Q: The target is a bacterial DUF1643 domain-containing protein, or possibly one domain of it: MDYLPICNETGKPQGGHRFVLEQPGEKMLLVVGLNPSNADETHPDLTMHKVMGFAEGGGYDGFAMLNLSSERATDKWSLSATLDEPMHRKNLDVAADLLQRYPTADILVAFGNDISAKPYLKRCFRDLYDVLRTSRGQWFQIGKLTVKGNPRHPLYARYDWGLVPFKVKKYMTKLK

The starting binder is a nanobody: EVQLVESGGGLVQAGGSLRLSCVASGIIVSEYGIAWYRQPPGNERDWVATIVGDLILYADSVKGRFTVSRDNAKNTLYLQMNSLEPEDTATYYCWDDDTDIWGQGTLVTVSS

Computed backbone of the complex, before any changes:
Amino acid sequence: MDYLPICNETGKPQGGHRFVLEQPGEKMLLVVGLNPSNADETHPDLTMHKVMGFAEGGGYDGFAMLNLSSERATDKWSLSATLDEPMHRKNLDVAADLLQRYPTADILVAFGNDISAKPYLKRCFRDLYDVLRTSRGQWFQIGKLTVKGNPRHPLYARYDWGLVPFKVKKYMTKLK
Amino acid sequence: EVQLVESGGGLVQAGGSLRLSCVASGIIVSEYGIAWYRQPPGNERDWVATIVGDLILYADSVKGRFTVSRDNAKNTLYLQMNSLEPEDTATYYCWDDDTDIWGQGTLVTVSS
């Protein structure tokens, strides 16, 4: 598929926050990554290339890239030590708006083992789950969970592992 | 027990080449994603390259200069580094995505 995402204007926070990269389609895949890196509306990064490949392989013609944290960083160690609460609220509001527009969207969870990189990231997923669980679509992961029980990040996954059902309720009990 | 052991680091002049090795035990290097990272002195670890199955991905800063390969019989991952620059000076680590296990690292110093 071509790379033609819509930049959410509310995603221009001071300090480098991106809330969503959205490419509308008839069959939508909402993807939950860790945090945004370098991708923007004109230049995909390697993660976005992989996400588009998984979406295309799953029969999706549209996607939305969401993240546990909205803070742009090229690596997990550069994420802030504490959660920016106003930006987190905005991140959740953008996710809620997506579900109003795509109420049957399927959800791909793809943040990797790095959900443990900062103490607030698990809370970010709990809060995001409360929004995303209203979707009438299905939850997916890429291939098998890691040995630590987390969904895989697209950079470290093969396309031929495919999208398989993610038991989100079971995952949430282990998250706390 | 999973272990990753890097070797092959050393001192090299700019423009030179090195080949790093990552010997794995307790995992099979062909099954899951394994990556090379590097940590420049005084900085955070940066992603360099990933191999998963037949797919190899490179950071923009190393494309065309670095090549990842795998020897399944030796359960070993290699990083061939060519056209080295002083900015490539770092401790190089291999990392297994499935287990989140890091090697001890091997130091590469590129002098001008």

Where do they meet?

A: At a surface of target loops and helices that includes Lys50, Trp77 and much of the stretch from Lys144 to Trp161. The nanobody uses its three CDR loops and part of its framework. Numbering is sequential along each chain rather than by an antibody scheme. All structures and binding outcomes here are predictions, with no affinity measurements behind them.

Q: What happens with Leu55 to Val in the binder's CDR2?

A: Leu55 rests against the target's Lys50. Predicted binding is about the same, and the starting design stays. Valine makes no lasting target contact, which suggests that leucine's nonpolar contact adds little.

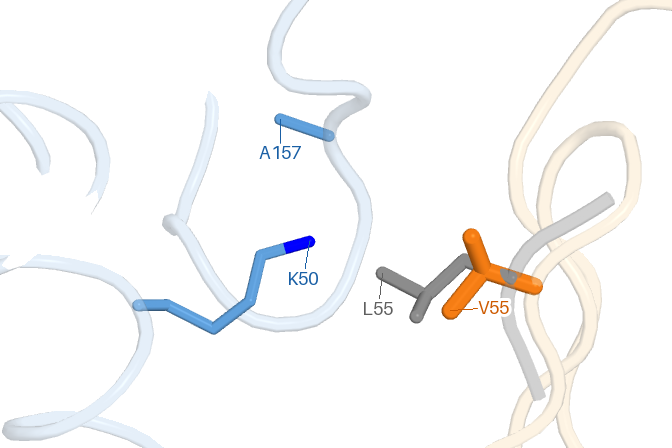
Leu55 to Val near Lys50 and Ala157, with the old side chain gray, the new one orange and target residues blue. Only one of the repeated predictions is pictured each time, with dashes for its possible hydrogen bonds; the description keeps to bonds found in a majority of the models.

Q: And Tyr58 to Asn, also in CDR2?

A: Tyr58 only grazes the target's Leu46. This candidate comes out level in the prediction. Asparagine brushes Leu46 too, so the aromatic ring seems dispensable.

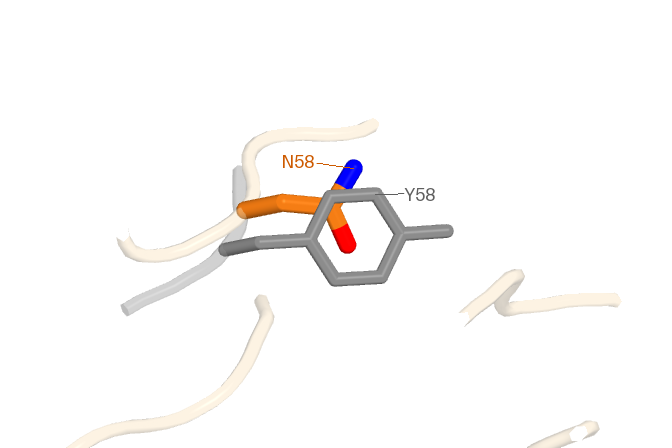
Tyr58 to Asn, with no target residue close enough to draw.

Q: What about Gly33 to Ile in CDR1?

A: Gly33 lightly touches the target's Tyr156. The candidate is predicted to bind far worse, and no reliable binding arrangement emerges. Glycine has no side chain, so a branched one probably crowds the space beside Tyr156.

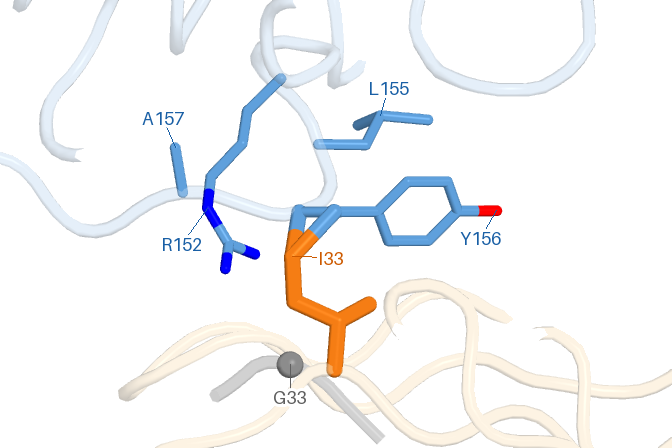
Gly33 to Ile beside the target's Arg152, Leu155, Tyr156 and Ala157.

Q: How does Asp97 to Tyr in CDR3 fare?

A: Asp97 forms a salt bridge with the target's Arg152, lies against Tyr156 and makes a backbone hydrogen bond to Asn113. The candidate is a poorer predicted binder. Tyrosine keeps the Asn113 and Tyr156 contacts, reaches Thr146 and His153, and hydrogen-bonds to the His153 backbone, but the salt bridge is gone. The binder's Tyr32 also leaves Arg152, and Thr50 replaces Tyr37 as its hydrogen-bond partner for Tyr156. The added contacts apparently cannot repay the lost charge pair.

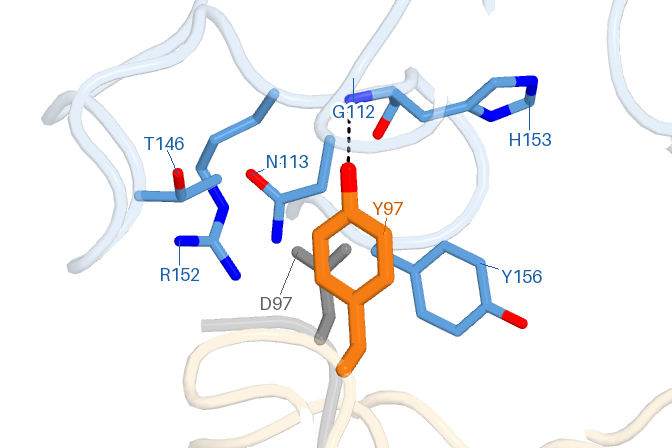
Asp97 to Tyr among the target's Asn113, Thr146, Arg152, His153 and Tyr156.

Q: And its neighbor, Asp98 to Glu?

A: Asp98 also pairs with the target's Arg152, sits against Thr146 and Val147, and hydrogen-bonds to the Val147 backbone through both its side chain and its own backbone. The candidate is predicted to bind much more weakly, with no dependable placement on the target. The charge is unchanged, so the extra carbon likely puts the carboxylate out of register with its partners.

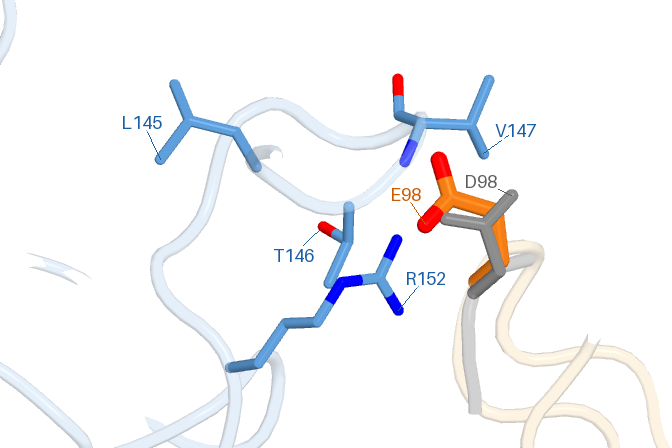
Asp98 to Glu, laid onto the earlier design's pose, near the target's Thr146, Val147 and Arg152.

Q: What does Val52 to Leu do in CDR2?

A: Val52 nestles against the target's Tyr156, Ala157, Arg158 and Trp161. The candidate comes out behind in the prediction, and its position on the target is uncertain. Both residues are hydrophobic, so leucine's longer, differently branched shape may simply fit poorly.

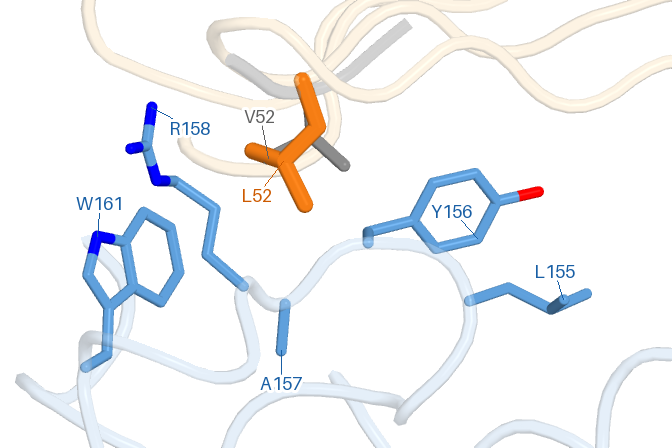
Val52 to Leu beside the target's Tyr156, Ala157, Arg158 and Trp161.

Q: What about Gly33 to Phe?

A: This replaces the glycine that skims the target's Tyr156. The candidate is a far poorer predicted binder, without a trustworthy pose. An aromatic ring seems no easier to accommodate than isoleucine, pointing to a lack of room.

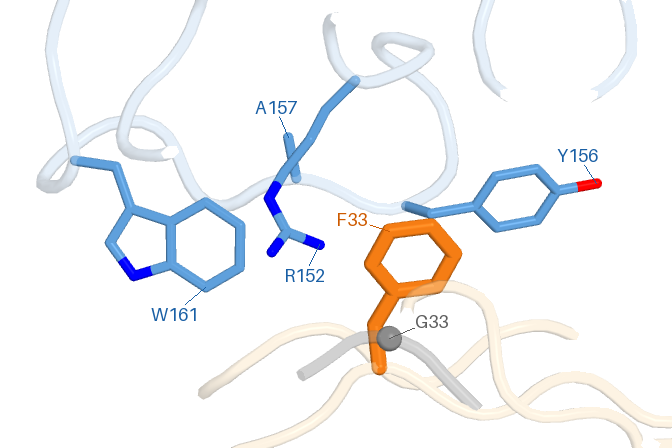
Gly33 to Phe, laid onto the earlier design's pose, near the target's Arg152, Tyr156, Ala157 and Trp161.

Q: And Asp98 to Leu?

A: Asp98 links the target's Arg152 and the Val147 backbone. The candidate falls far behind in the prediction, and no clear binding mode appears. Leucine has a similar branching pattern but can form neither a salt bridge nor a side-chain hydrogen bond. Taken with glutamate, this suggests that both length and chemistry matter.

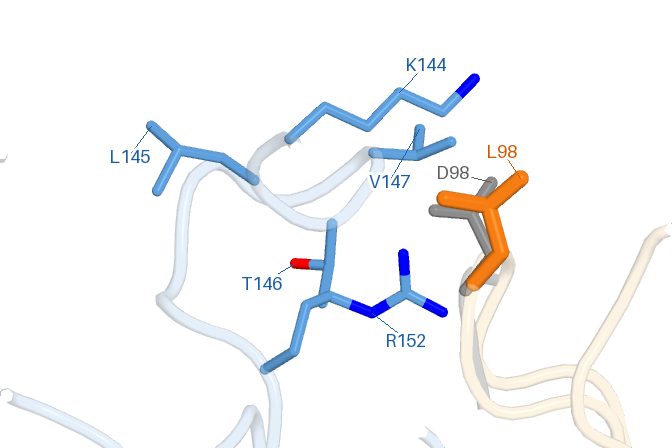
Asp98 to Leu near the target's Thr146, Val147 and Arg152.

Q: How does Gly53 to Asn in CDR2 turn out?

A: Gly53 makes only glancing contact with the target's Arg158. The candidate is predicted to bind worse. Asparagine settles against Arg158, and the binder's Asp54 gains a salt bridge to that arginine. However, the binder's Val52 loses Ala157 and its Thr99 loses Val147. A small shift in the fit may cost more than the new contacts supply.

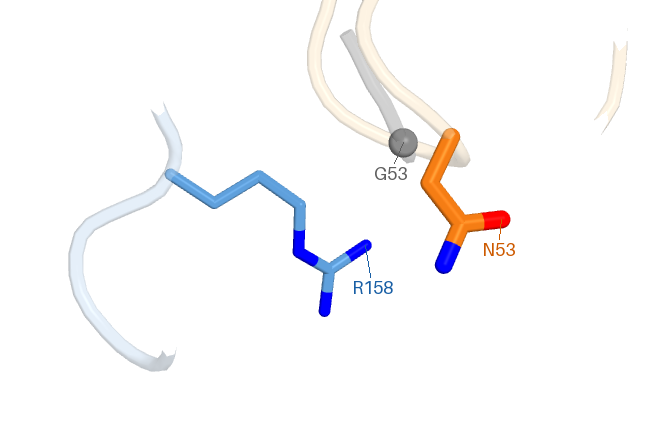
Gly53 to Asn beside the target's Arg158.

Q: What happens with Leu55 to Glu?

A: Leu55 leans on the target's Lys50. The candidate is predicted to bind more tightly and becomes the best design so far, so Glu55 is carried forward. Glutamate forms a salt bridge with Lys50. Since losing the contact with valine makes little difference, the gain probably comes from answering the lysine's positive charge.

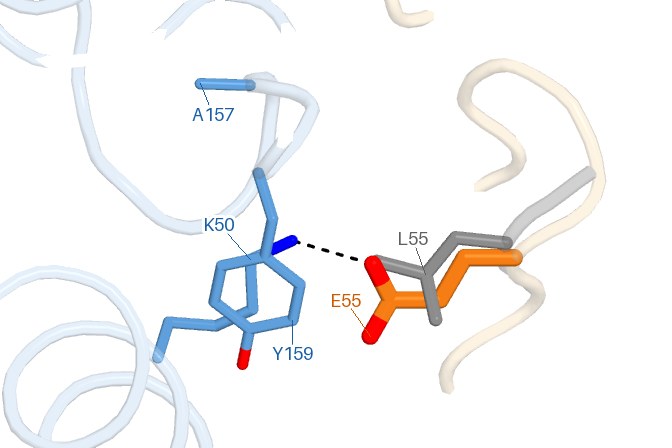
Leu55 to Glu near the target's Lys50, Ala157 and Tyr159.

Q: On that design, what about Tyr58 to Lys?

A: Tyr58 sits at the fringe of the target's Leu46. Predicted binding hardly changes, and the tyrosine stays. Lysine makes the same faint contact, with no apparent use for its charge.

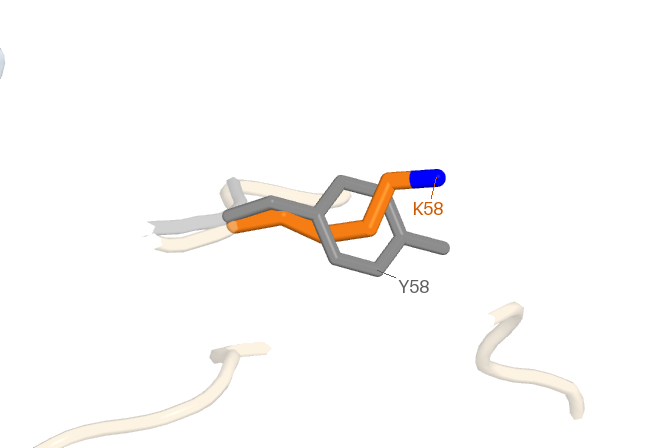
Tyr58 to Lys, with no target residue near enough to show.

Q: And Asp98 to Glu, now with Glu55 present?

A: Asp98 still engages the target's Thr146, Val147 and Arg152. The candidate is predicted to bind far worse than the best design so far, again without a reliable pose. The salt bridge at Lys50 does not appear to compensate for a longer acid here.

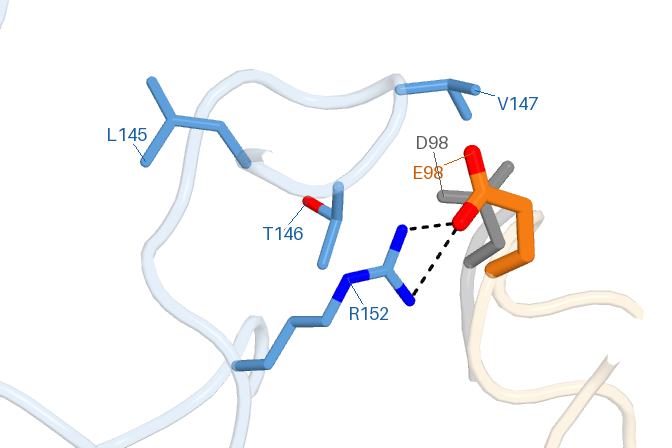
Asp98 to Glu in the Glu55 design, near the target's Thr146, Val147 and Arg152.

Q: What does Ile34 to Met do in CDR1?

A: Ile34 has no persistent contact with the target. The candidate is a better predicted binder and becomes the best design so far, carrying both Met34 and Glu55. Methionine has no persistent contact either, so the contacts do not explain the gain. This position usually points into a nanobody's core, and it might influence how CDR1 sits.

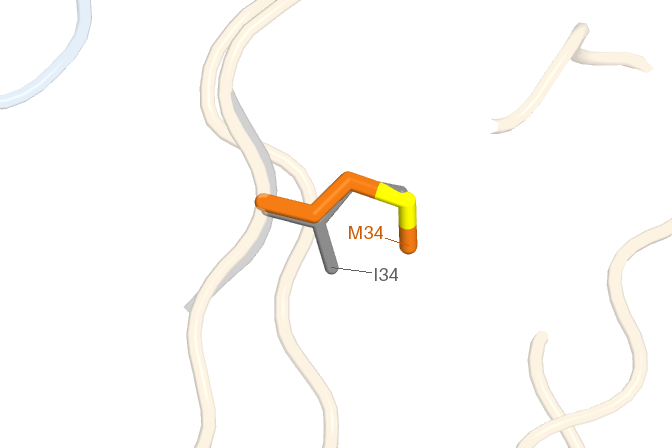
Ile34 to Met, with no target residue close enough to draw.

Q: How does Asp97 to Ala fare?

A: Asp97 contacts the target's Asn113 and Tyr156 and pairs with Arg152. The candidate is predicted to bind more weakly. Alanine preserves the backbone hydrogen bond to Asn113 and the Tyr156 contact, losing only the salt bridge. That is cleaner evidence than tyrosine gives that the charge matters.

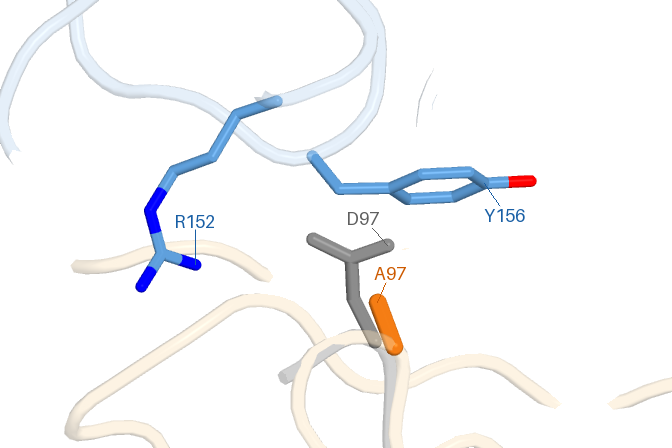
Asp97 to Ala beside the target's Arg152 and Tyr156.

Q: And Ser30 to Asp in CDR1?

A: Ser30 does not consistently touch the target. The prediction is essentially unchanged, and serine stays. Aspartate finds no steady partner either, so extra negative charge alone seems to offer little.

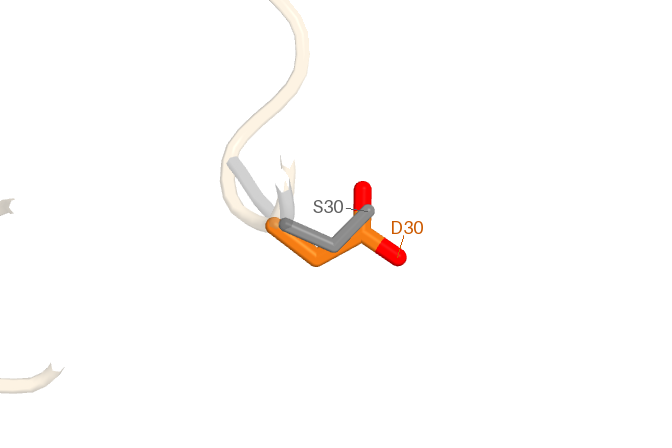
Ser30 to Asp, with no target residue within drawing range.

Q: What about Asp97 to Leu?

A: This replaces the acid that pairs with the target's Arg152 beside Asn113 and Tyr156. The candidate comes out far behind in the prediction, with no convincing pose. Like alanine and tyrosine, leucine cannot form the salt bridge. Its greater cost is unexplained, and size alone is an unlikely cause, since the larger tyrosine still finds a pose.

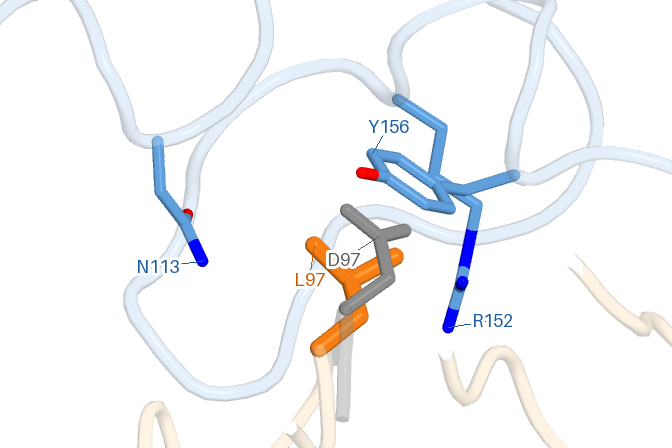
Asp97 to Leu near the target's Asn113, Arg152 and Tyr156.

Q: What happens with Tyr32 to Leu in CDR1?

A: Tyr32 lies against the target's Arg152 and Trp161. The candidate is predicted to bind worse. Leucine holds neither contact, probably because it lacks the reach and flat aromatic face that suit arginine and tryptophan.

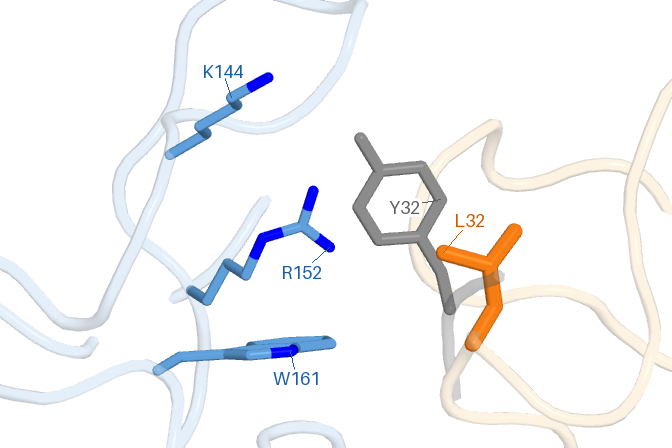
Tyr32 to Leu near the target's Lys144, Arg152 and Trp161.

Q: And Tyr58 to Met?

A: Tyr58 just brushes the target's Leu46. Predicted binding is about the same, so the mutation is not kept. Methionine touches Leu46 as lightly as asparagine and lysine do, suggesting that this position is too peripheral to matter much.

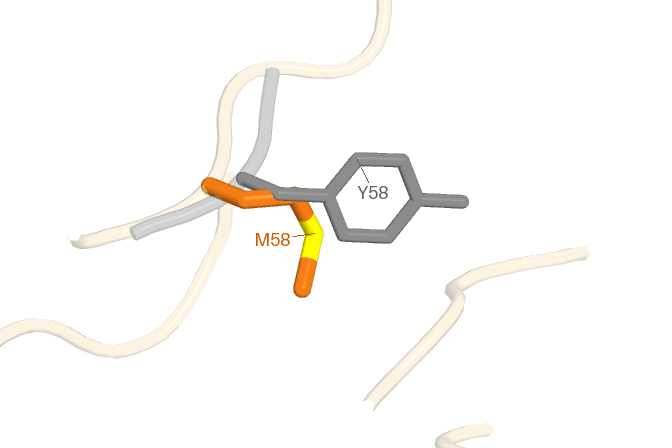
Tyr58 to Met, with no target residue near enough to show.

Q: Which design is best overall?

A: The one combining Ile34 to Met and Leu55 to Glu. It is predicted to bind far better than the start, with moderate confidence in the modelled interface.

Its sequence is: EVQLVESGGGLVQAGGSLRLSCVASGIIVSEYGMAWYRQPPGNERDWVATIVGDEILYADSVKGRFTVSRDNAKNTLYLQMNSLEPEDTATYYCWDDDTDIWGQGTLVTVSS

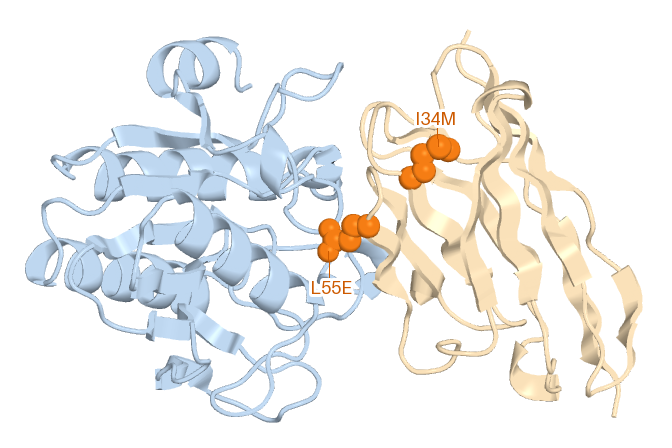
The whole final complex, with the target pale blue, the binder pale orange and the changed side chains, Met34 and Glu55, as orange spheres.

Q: What does this target want from a binder?

A: The predictions favor acids placed precisely against its positive charges: Asp97 and Asp98 at the target's Arg152, and Glu55 at its Lys50. Position 98 appears to need aspartate's short reach, which also serves the Val147 backbone. They favor aromatic Tyr32 against Arg152 and Trp161, compact Val52 against Tyr156 through Arg158, and glycine at 33 and 53. Met34 is preferred for unclear reasons, while positions 30 and 58 tolerate the changes tried.

The binder's Tyr37, Thr50 and Trp95 also meet the target's Tyr156, Arg45 and Trp102 meet Trp77, and Trp47 meets Leu46, though no mutation tests them. The predictions argue against adding bulk at 33, 52 or 53, lengthening the acid at 98, or trading either salt bridge to Arg152 for nonpolar contact.